# Mutations in a minibinder against a putative pterin-4-alpha-carbinolamine dehydratase

The target was a putative bacterial pterin-4-alpha-carbinolamine dehydratase.

Target sequence: MPNPLNEKEISEALTHLPGWSYDDSKITKKYHFKHFKEAMSFIIRVGFEAEAANHHPTIKNTYNIVKISLNTHDADNKVTNHDIDLAKTIEHFCWTDKA

Starting binder sequence: MYEFDRKILRLVEQQERRAGLPSERELRRVTFDIEFGSAETPRGRVLRITLRFAAGNVEARRAAEVLAVVFAGHEVRFEPVQ

Predicted starting complex, target first:
Amino acid sequence: MPNPLNEKEISEALTHLPGWSYDDSKITKKYHFKHFKEAMSFIIRVGFEAEAANHHPTIKNTYNIVKISLNTHDADNKVTNHDIDLAKTIEHFCWTDKA
Amino acid sequence: MYEFDRKILRLVEQQERRAGLPSERELRRVTFDIEFGSAETPRGRVLRITLRFAAGNVEARRAAEVLAVVFAGHEVRFEPVQ
């Protein structure tokens, strides 16, 4: 049973997640790719990782932009460590923000 | 880029060549809302992918069909919305 994180815990977690923000009971990041094919490939990878984690994000995609939002339905639609962990997984494989 | 991600990108490019993606100009007007979930089948649990897009947007449907082929072996649903 996942425990909701308080705002201090979320803020601390986000210090390790560049570009992620907390608002409206979810954490969110927009990813920018060169073109649609890369955005689509990223979405497919996220889908495989979400299934492996048994935890699924909400995604909005417009052409080369992918917005990922995460919270936990079973925790009253609040942010839990499941959300933080999946965000970390996504940051680990994403090729666009490694500078 | 990890090799797994390169493999995924190559699969997407293959489907583009077979099915044809809309032009970049056309794709700039396409927005998807994408939800992942799980579905039970006689063979076990599979990934469910729900693609929501504006009804009547032919370019969105064409792009969604490319995604559906790449996810072959999983459950893909199209939900055109108003």

All structures and mutational effects were computed, and none was measured by experiment.

## Valine 12 to glutamate and glutamate 24 to leucine

The predicted verdict on this variant was detrimental relative to its parent, the starting design. In the binder's first helix, Val12 had rested against target Lys37 and Met40, whereas Glu12 found no lasting partner. In the second helix, Leu24 gave up glutamate's hydrogen bond to target Tyr63 and touched target Phe36 instead. The binder also shifted on the target. Either the lost nonpolar contact or the lost hydrogen bond could have been responsible.

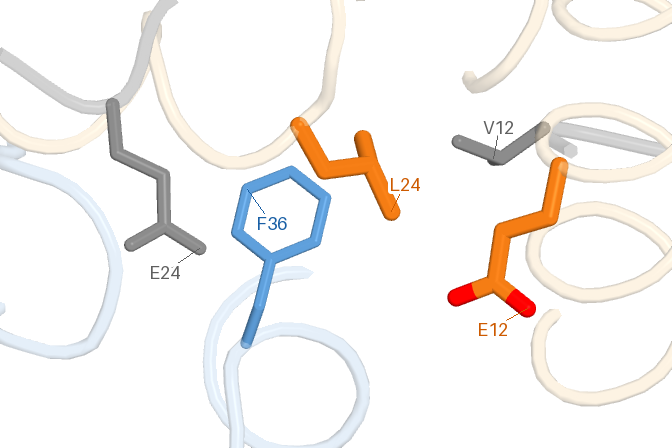
Valine 12 to glutamate and glutamate 24 to leucine, with the old binder overlaid on the new pose, old side chains in gray, new ones in orange and target Phe36 in blue. The close-ups each come from a single predicted structure, whose polar contacts are dashed; the text goes by what most predictions agree on, which may be fewer bonds.

## Isoleucine 8 to lysine, leucine 21 to asparagine and isoleucine 34 to valine

Predicted affinity declined from the parent. Ile8 in the binder's first helix had fitted against target Ser41, Ile44 and Arg45, but lysine only grazed target Trp95. Binder loop residue 21 lost target Phe36, while Val34 in the first strand kept isoleucine's contacts with target Ile43 and Ile59. The pose shifted, and making two hydrophobic contact residues polar seemed the likelier cause of the decline.

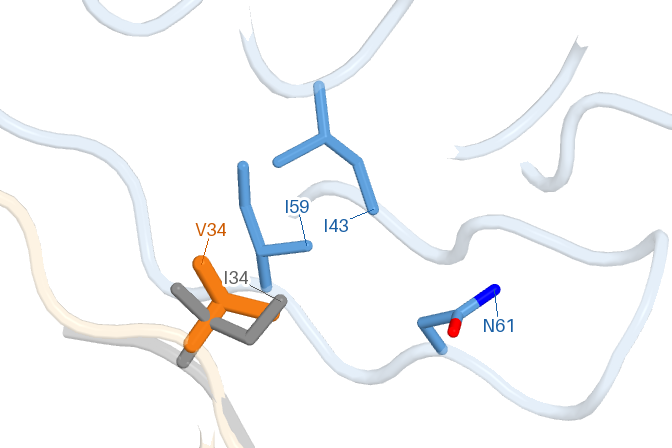
Isoleucine 34 to valine beside target Ile43, Ile59 and Asn61.

## Leucine 9 to arginine and phenylalanine 71 to tryptophan

Modelled against the target, this variant showed a loss in affinity. Leu9 in the binder's first helix had touched target Lys37 and Ser41; arginine reached target Trp95 instead. Binder Met1 lost that tryptophan, and binder Tyr2 lost target His92. At loop position 71, the larger ring still met target Ile44. The pair did not reveal which mutation mattered more.

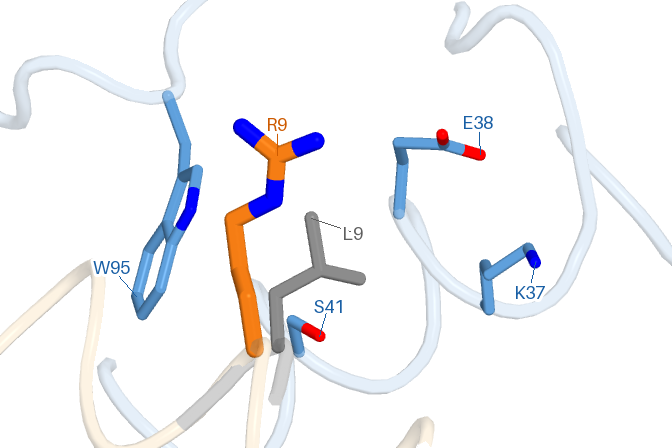
Leucine 9 to arginine with target Lys37, Glu38, Ser41 and Trp95.

## Leucine 9 to arginine

With only this arginine in place, the binder was predicted to underperform the parent. Arg9 formed a salt bridge with target Glu38, but leucine's packing against target Lys37 and Ser41 disappeared, as did the hydrogen bond from binder Tyr2 to target His92. Surface salt bridges compete with water, and this one apparently did not repay the lost contacts.

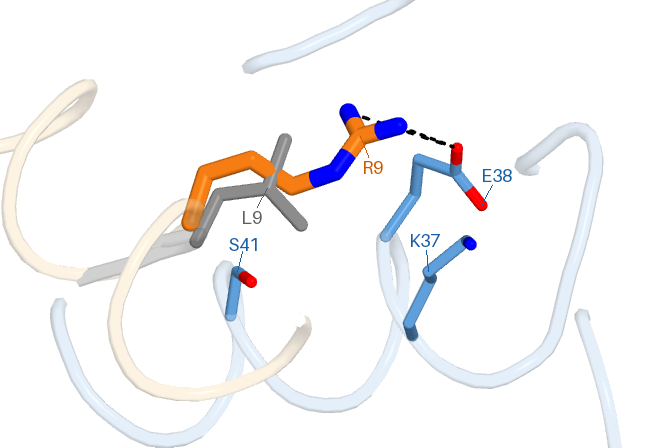
Leucine 9 to arginine with target Lys37, Glu38 and Ser41.

## Glutamate 16 to leucine

Following this mutation in the first helix, the binder was predicted to bind more strongly. Glu16 had formed a salt bridge with target Lys37. Leucine stayed against that lysine and also reached target Phe36, while binder Val30 gained contact with the same ring and binder Leu21 and Phe32 lost it. Covering an aromatic ring and the hydrocarbon stem of a lysine was probably worth more than the charge pair. This variant became the parent.

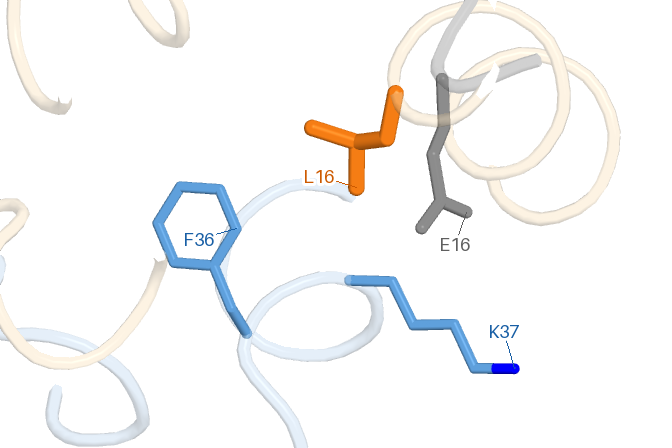
Glutamate 16 to leucine beside target Phe36 and Lys37.

## Glutamate 59 to proline

The computed verdict on this mutation was inconsequential, and it was not kept. Position 59 lay in the binder's third helix, where neither residue made steady contact with the target. Proline often disrupts helices but seemed tolerated here, although binder Glu24 lost its contact with target His35.

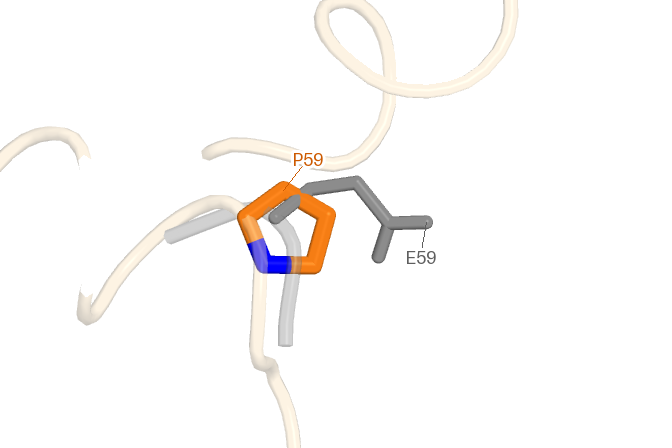
Glutamate 59 to proline, with no target residue near enough to draw.

## Tyrosine 2 to aspartate, glutamate 13 to aspartate and phenylalanine 36 to leucine

Predicted affinity showed no real departure from the parent, which was retained. In the binder's first helix, Asp2 traded tyrosine's contacts with target His92 and Phe93 for a salt bridge to target Arg45, and Asp13 preserved the bridge to target Lys37. In the first strand, Leu36 kept target His56, Pro57 and Ile59 but no longer reached Ile43 or Gly47. Gains and losses may have cancelled, or each may have been small.

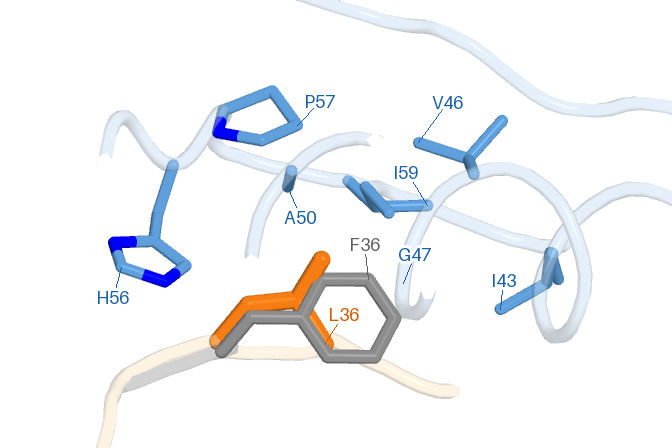
Phenylalanine 36 to leucine among target Ile43, Gly47, His56, Pro57 and Ile59.

## Isoleucine 8 to leucine, isoleucine 34 to leucine and phenylalanine 71 to tyrosine

Assessed against the target, this variant gave a predicted loss in affinity. Binder Leu8 kept target Ile44 and Arg45 but lost Ser41, and binder Leu34 retained the strand contacts. The new Tyr71 added a hydrogen bond to the backbone of target Ile44. Such modest contact changes did not clearly explain the loss, although altered branching or a partly buried hydroxyl might have worsened the fit.

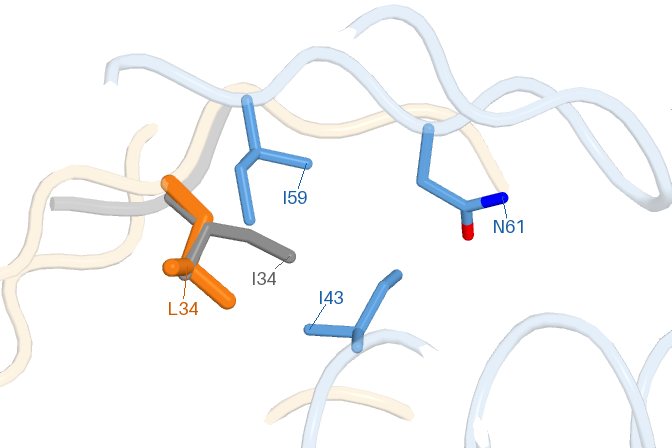
Isoleucine 34 to leucine beside target Ile43, Ile59 and Asn61.

## Valine 12 to tryptophan, leucine 27 to valine and phenylalanine 36 to histidine

With these mutations in place, the modelled binder appeared to underperform the parent. Its Trp12 kept target Met40 but lost Lys37, and its Val27, in the second helix, still touched target Phe36 and Tyr63. Binder His36 made a hydrogen bond to the backbone of target Ile43 and lay against Val46 and Gly47, abandoning target His56, Pro57 and Ile59. A polar ring may have suited that largely nonpolar patch poorly, but any of the mutations could have contributed.

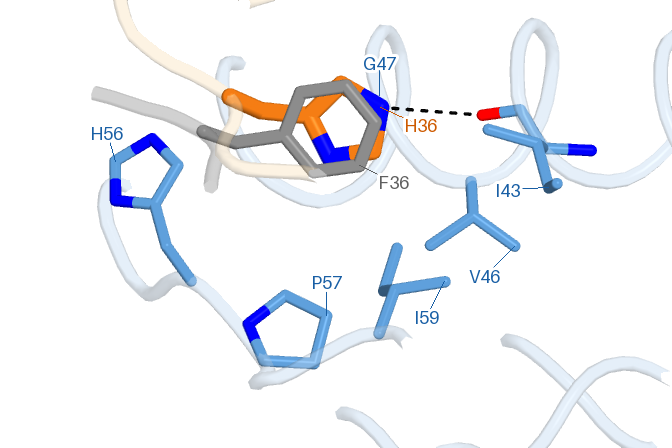
Phenylalanine 36 to histidine among target Ile43, Val46, Gly47, His56, Pro57 and Ile59.

## Threonine 31 to tyrosine

Following this mutation in the first strand, the binder was expected to bind about as strongly as before. Thr31 had only brushed target Lys60, Asn61 and Thr62, and tyrosine brushed the latter two. The larger ring apparently found nothing substantial to cover, and the parent was retained.

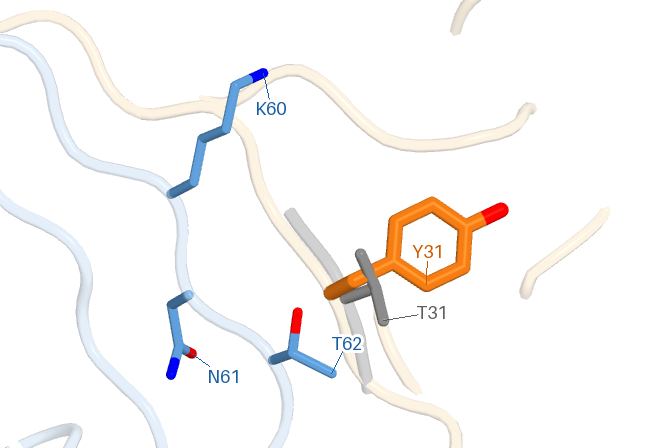
Threonine 31 to tyrosine alongside target Lys60, Asn61 and Thr62.

## Aspartate 33 to glycine and phenylalanine 71 to methionine

The predicted verdict on this pair was beneficial. Asp33 in the binder's first strand had leaned on target Lys60, whereas glycine merely skimmed target Ile59. Binder Met71 touched target Ile44 and Phe48, as phenylalanine had, and binder Phe36 gained target Val46. Flexible methionine may have fitted the target helix better, or glycine may have let the strand settle; neither was tested alone. Both were carried forward with Leu16.

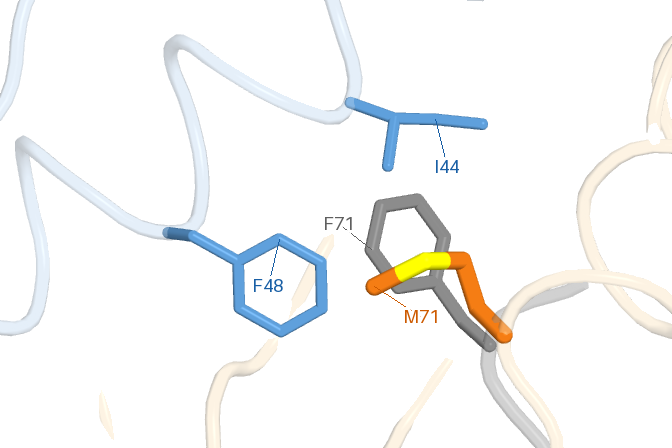
Phenylalanine 71 to methionine beside target Ile44 and Phe48.

## Leucine 27 to methionine and glycine 37 to methionine

Computed affinity fell below that of the new parent. Binder Met27 retained target Phe36 and Tyr63. In the first strand, Gly37 had lightly touched target Glu51 and His56, and methionine grazed only the histidine. Binder Arg45 lost its salt bridge to target Glu51, and binder Phe36 lost target Val46. Added bulk at position 37 may have disturbed these contacts, although a poorer fit at position 27 was also possible.

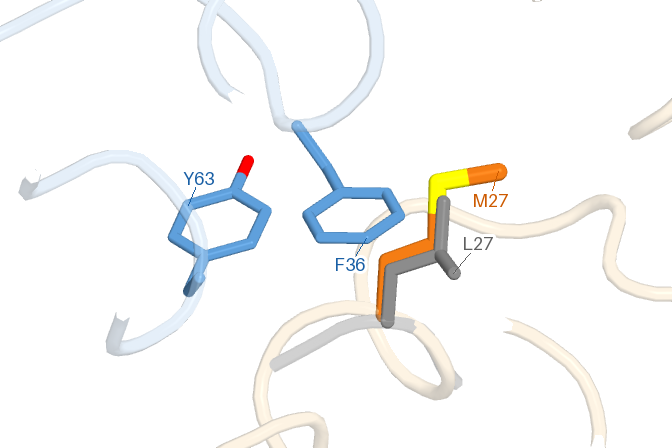
Leucine 27 to methionine beside target Phe36 and Tyr63.

## Arginine 28 to methionine and alanine 63 to threonine

Modelled against the target, this variant showed essentially no change in affinity and was not kept. Met28 in the binder's second helix lay against target Tyr63 as arginine had, suggesting that this contact needed no charge. Thr63 in its third helix preserved alanine's contact with target Phe36. Binder Thr31 gained a hydrogen bond to target Thr62, perhaps offsetting a backbone bond lost between binder Val30 and target Tyr63.

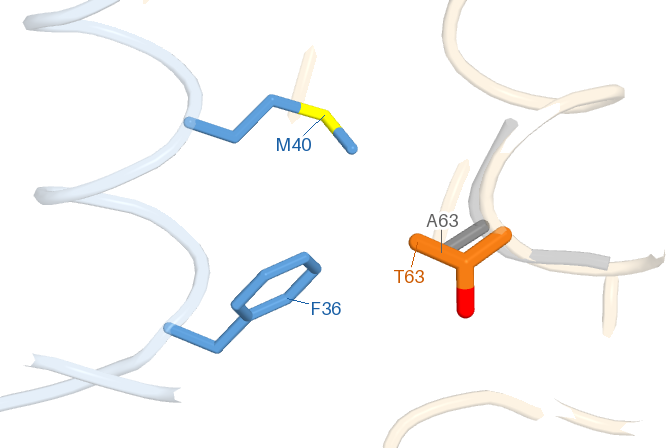
Alanine 63 to threonine near target Phe36 and Met40.

## Leucine 9 to arginine, glutamate 59 to proline and histidine 74 to glutamine

With these mutations in place, the binder was predicted to outbind the parent. Position 9 left target Lys37, Glu38 and Ser41 to lie against target Cys94 and Trp95, and binder Tyr2 and Asp5 also gained Cys94. Binder Pro59 remained without a steady partner, while loop residue Gln74 kept histidine's contact with target Phe48.

Alone in earlier parents, Arg9 had been unfavorable and Pro59 neutral. Arg9 had also reached target Trp95 in a losing variant, so that contact was not sufficient. The gain may have come from Gln74, the changed parent or the combination. This variant became the parent.

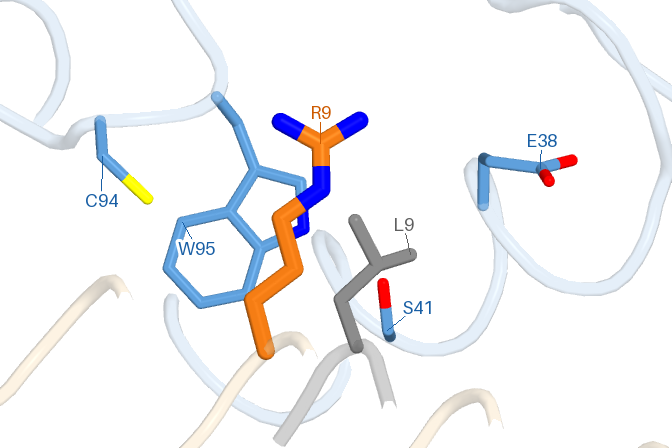
Leucine 9 to arginine with target Glu38, Ser41, Cys94 and Trp95, the old binder overlaid on the new pose.

## Leucine 27 to valine

Following this single mutation, the binder was predicted to bind far more weakly. Val27 still touched target Phe36 and Tyr63, so its own contacts did not explain the size of the drop. Elsewhere, some contacts formed, but binder Thr31 lost its hydrogen bond to target Thr62, and binder Phe32 and Phe36 lost target Phe36 and Ile43, respectively. Valine is shorter than leucine and less suited to helices, and it may have unsettled the second helix and adjoining strand.

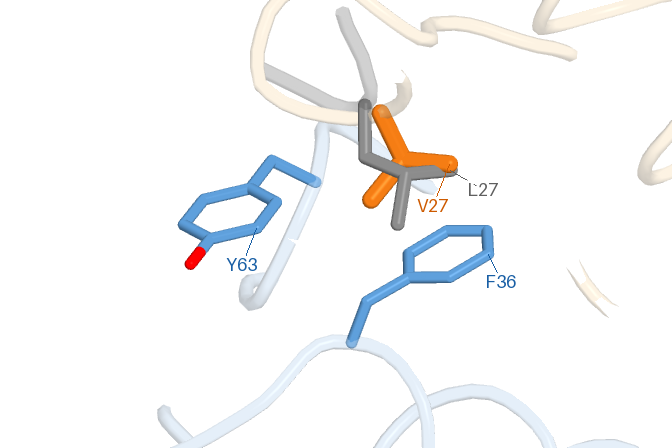
Leucine 27 to valine beside target Phe36 and Tyr63.

## Tyrosine 2 to phenylalanine, glutamate 24 to phenylalanine and leucine 27 to phenylalanine

The predicted verdict on this variant was severely detrimental. In the parent, Tyr2 had made a hydrogen bond to target Asp97, Glu24 had made one to target Tyr63, and Leu27 had fitted against target Phe36 and Tyr63. The variant could not be placed reliably on the target, so its contacts were unknown. Phenylalanine could supply neither hydrogen bond and may have been too bulky at position 27.

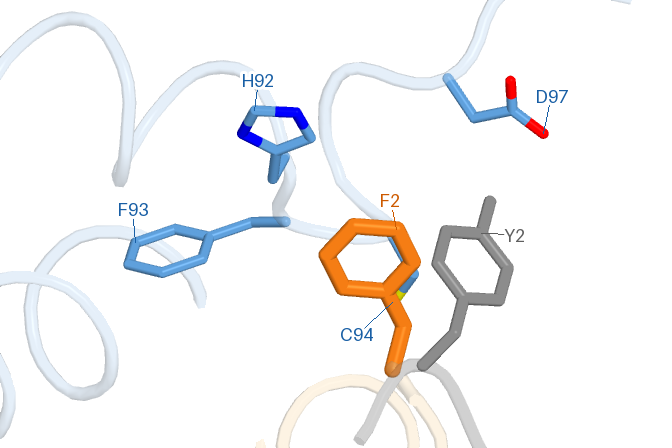
Tyrosine 2 to phenylalanine near target His92, Phe93, Cys94 and Asp97, the variant overlaid on the parent's pose.

## The resulting design

The best design overall carried leucine 9 to arginine, glutamate 16 to leucine, aspartate 33 to glycine, glutamate 59 to proline, phenylalanine 71 to methionine and histidine 74 to glutamine. It was predicted to bind far better than the start, with a confidently modelled interface.

Final binder sequence: MYEFDRKIRRLVEQQLRRAGLPSERELRRVTFGIEFGSAETPRGRVLRITLRFAAGNVPARRAAEVLAVVMAGQEVRFEPVQ

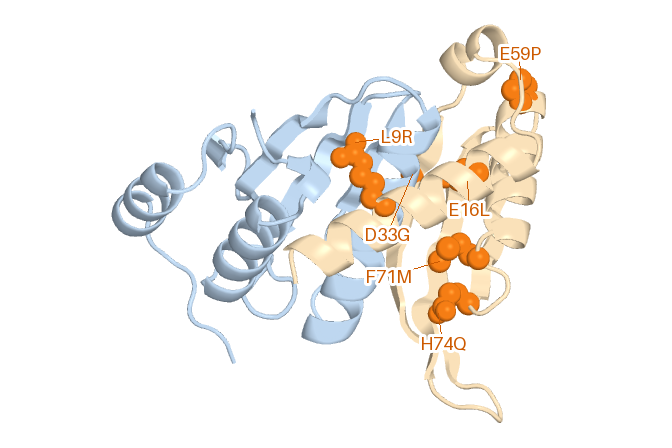
The final complex, with the target in pale blue, the binder in pale orange and side chains that differ from the start as orange spheres.

## What the predictions favored

The predictions favored nonpolar cover for target Phe36, Met40, Ile44 and Phe48, supplied by binder Leu16, Leu21, Leu27, Phe32, Leu67 and Met71. Single mutations gave the clearest evidence: leucine was preferred to glutamate at position 16 and strongly preferred to valine at position 27.

The favored binder also paired its backbone at Val30, Phe32 and Ile34 with target Tyr63, Asn61 and Ile59, and set a hydrophobic residue 36 against target Pro57 and Ile59. Polar links surrounded this core, joining binder Tyr2 to target Asp97, binder Asp5 to target Arg45, binder Glu24 to target Tyr63, and binder Ser38 and Arg45 to target Glu51. Binder positions 28, 31, 59 and 63 tolerated the substitutions tried, whereas Arg9 was favored only in its final combination.

On the less certain evidence of combined mutations, the predictions favored avoiding charged or polar residues at binder positions 8, 12 and 21, histidine at 36, added bulk at 37 and larger rings at 71. They also weighed against nonpolar replacements for Glu24, and every variant that replaced Leu27 fared worse than its parent.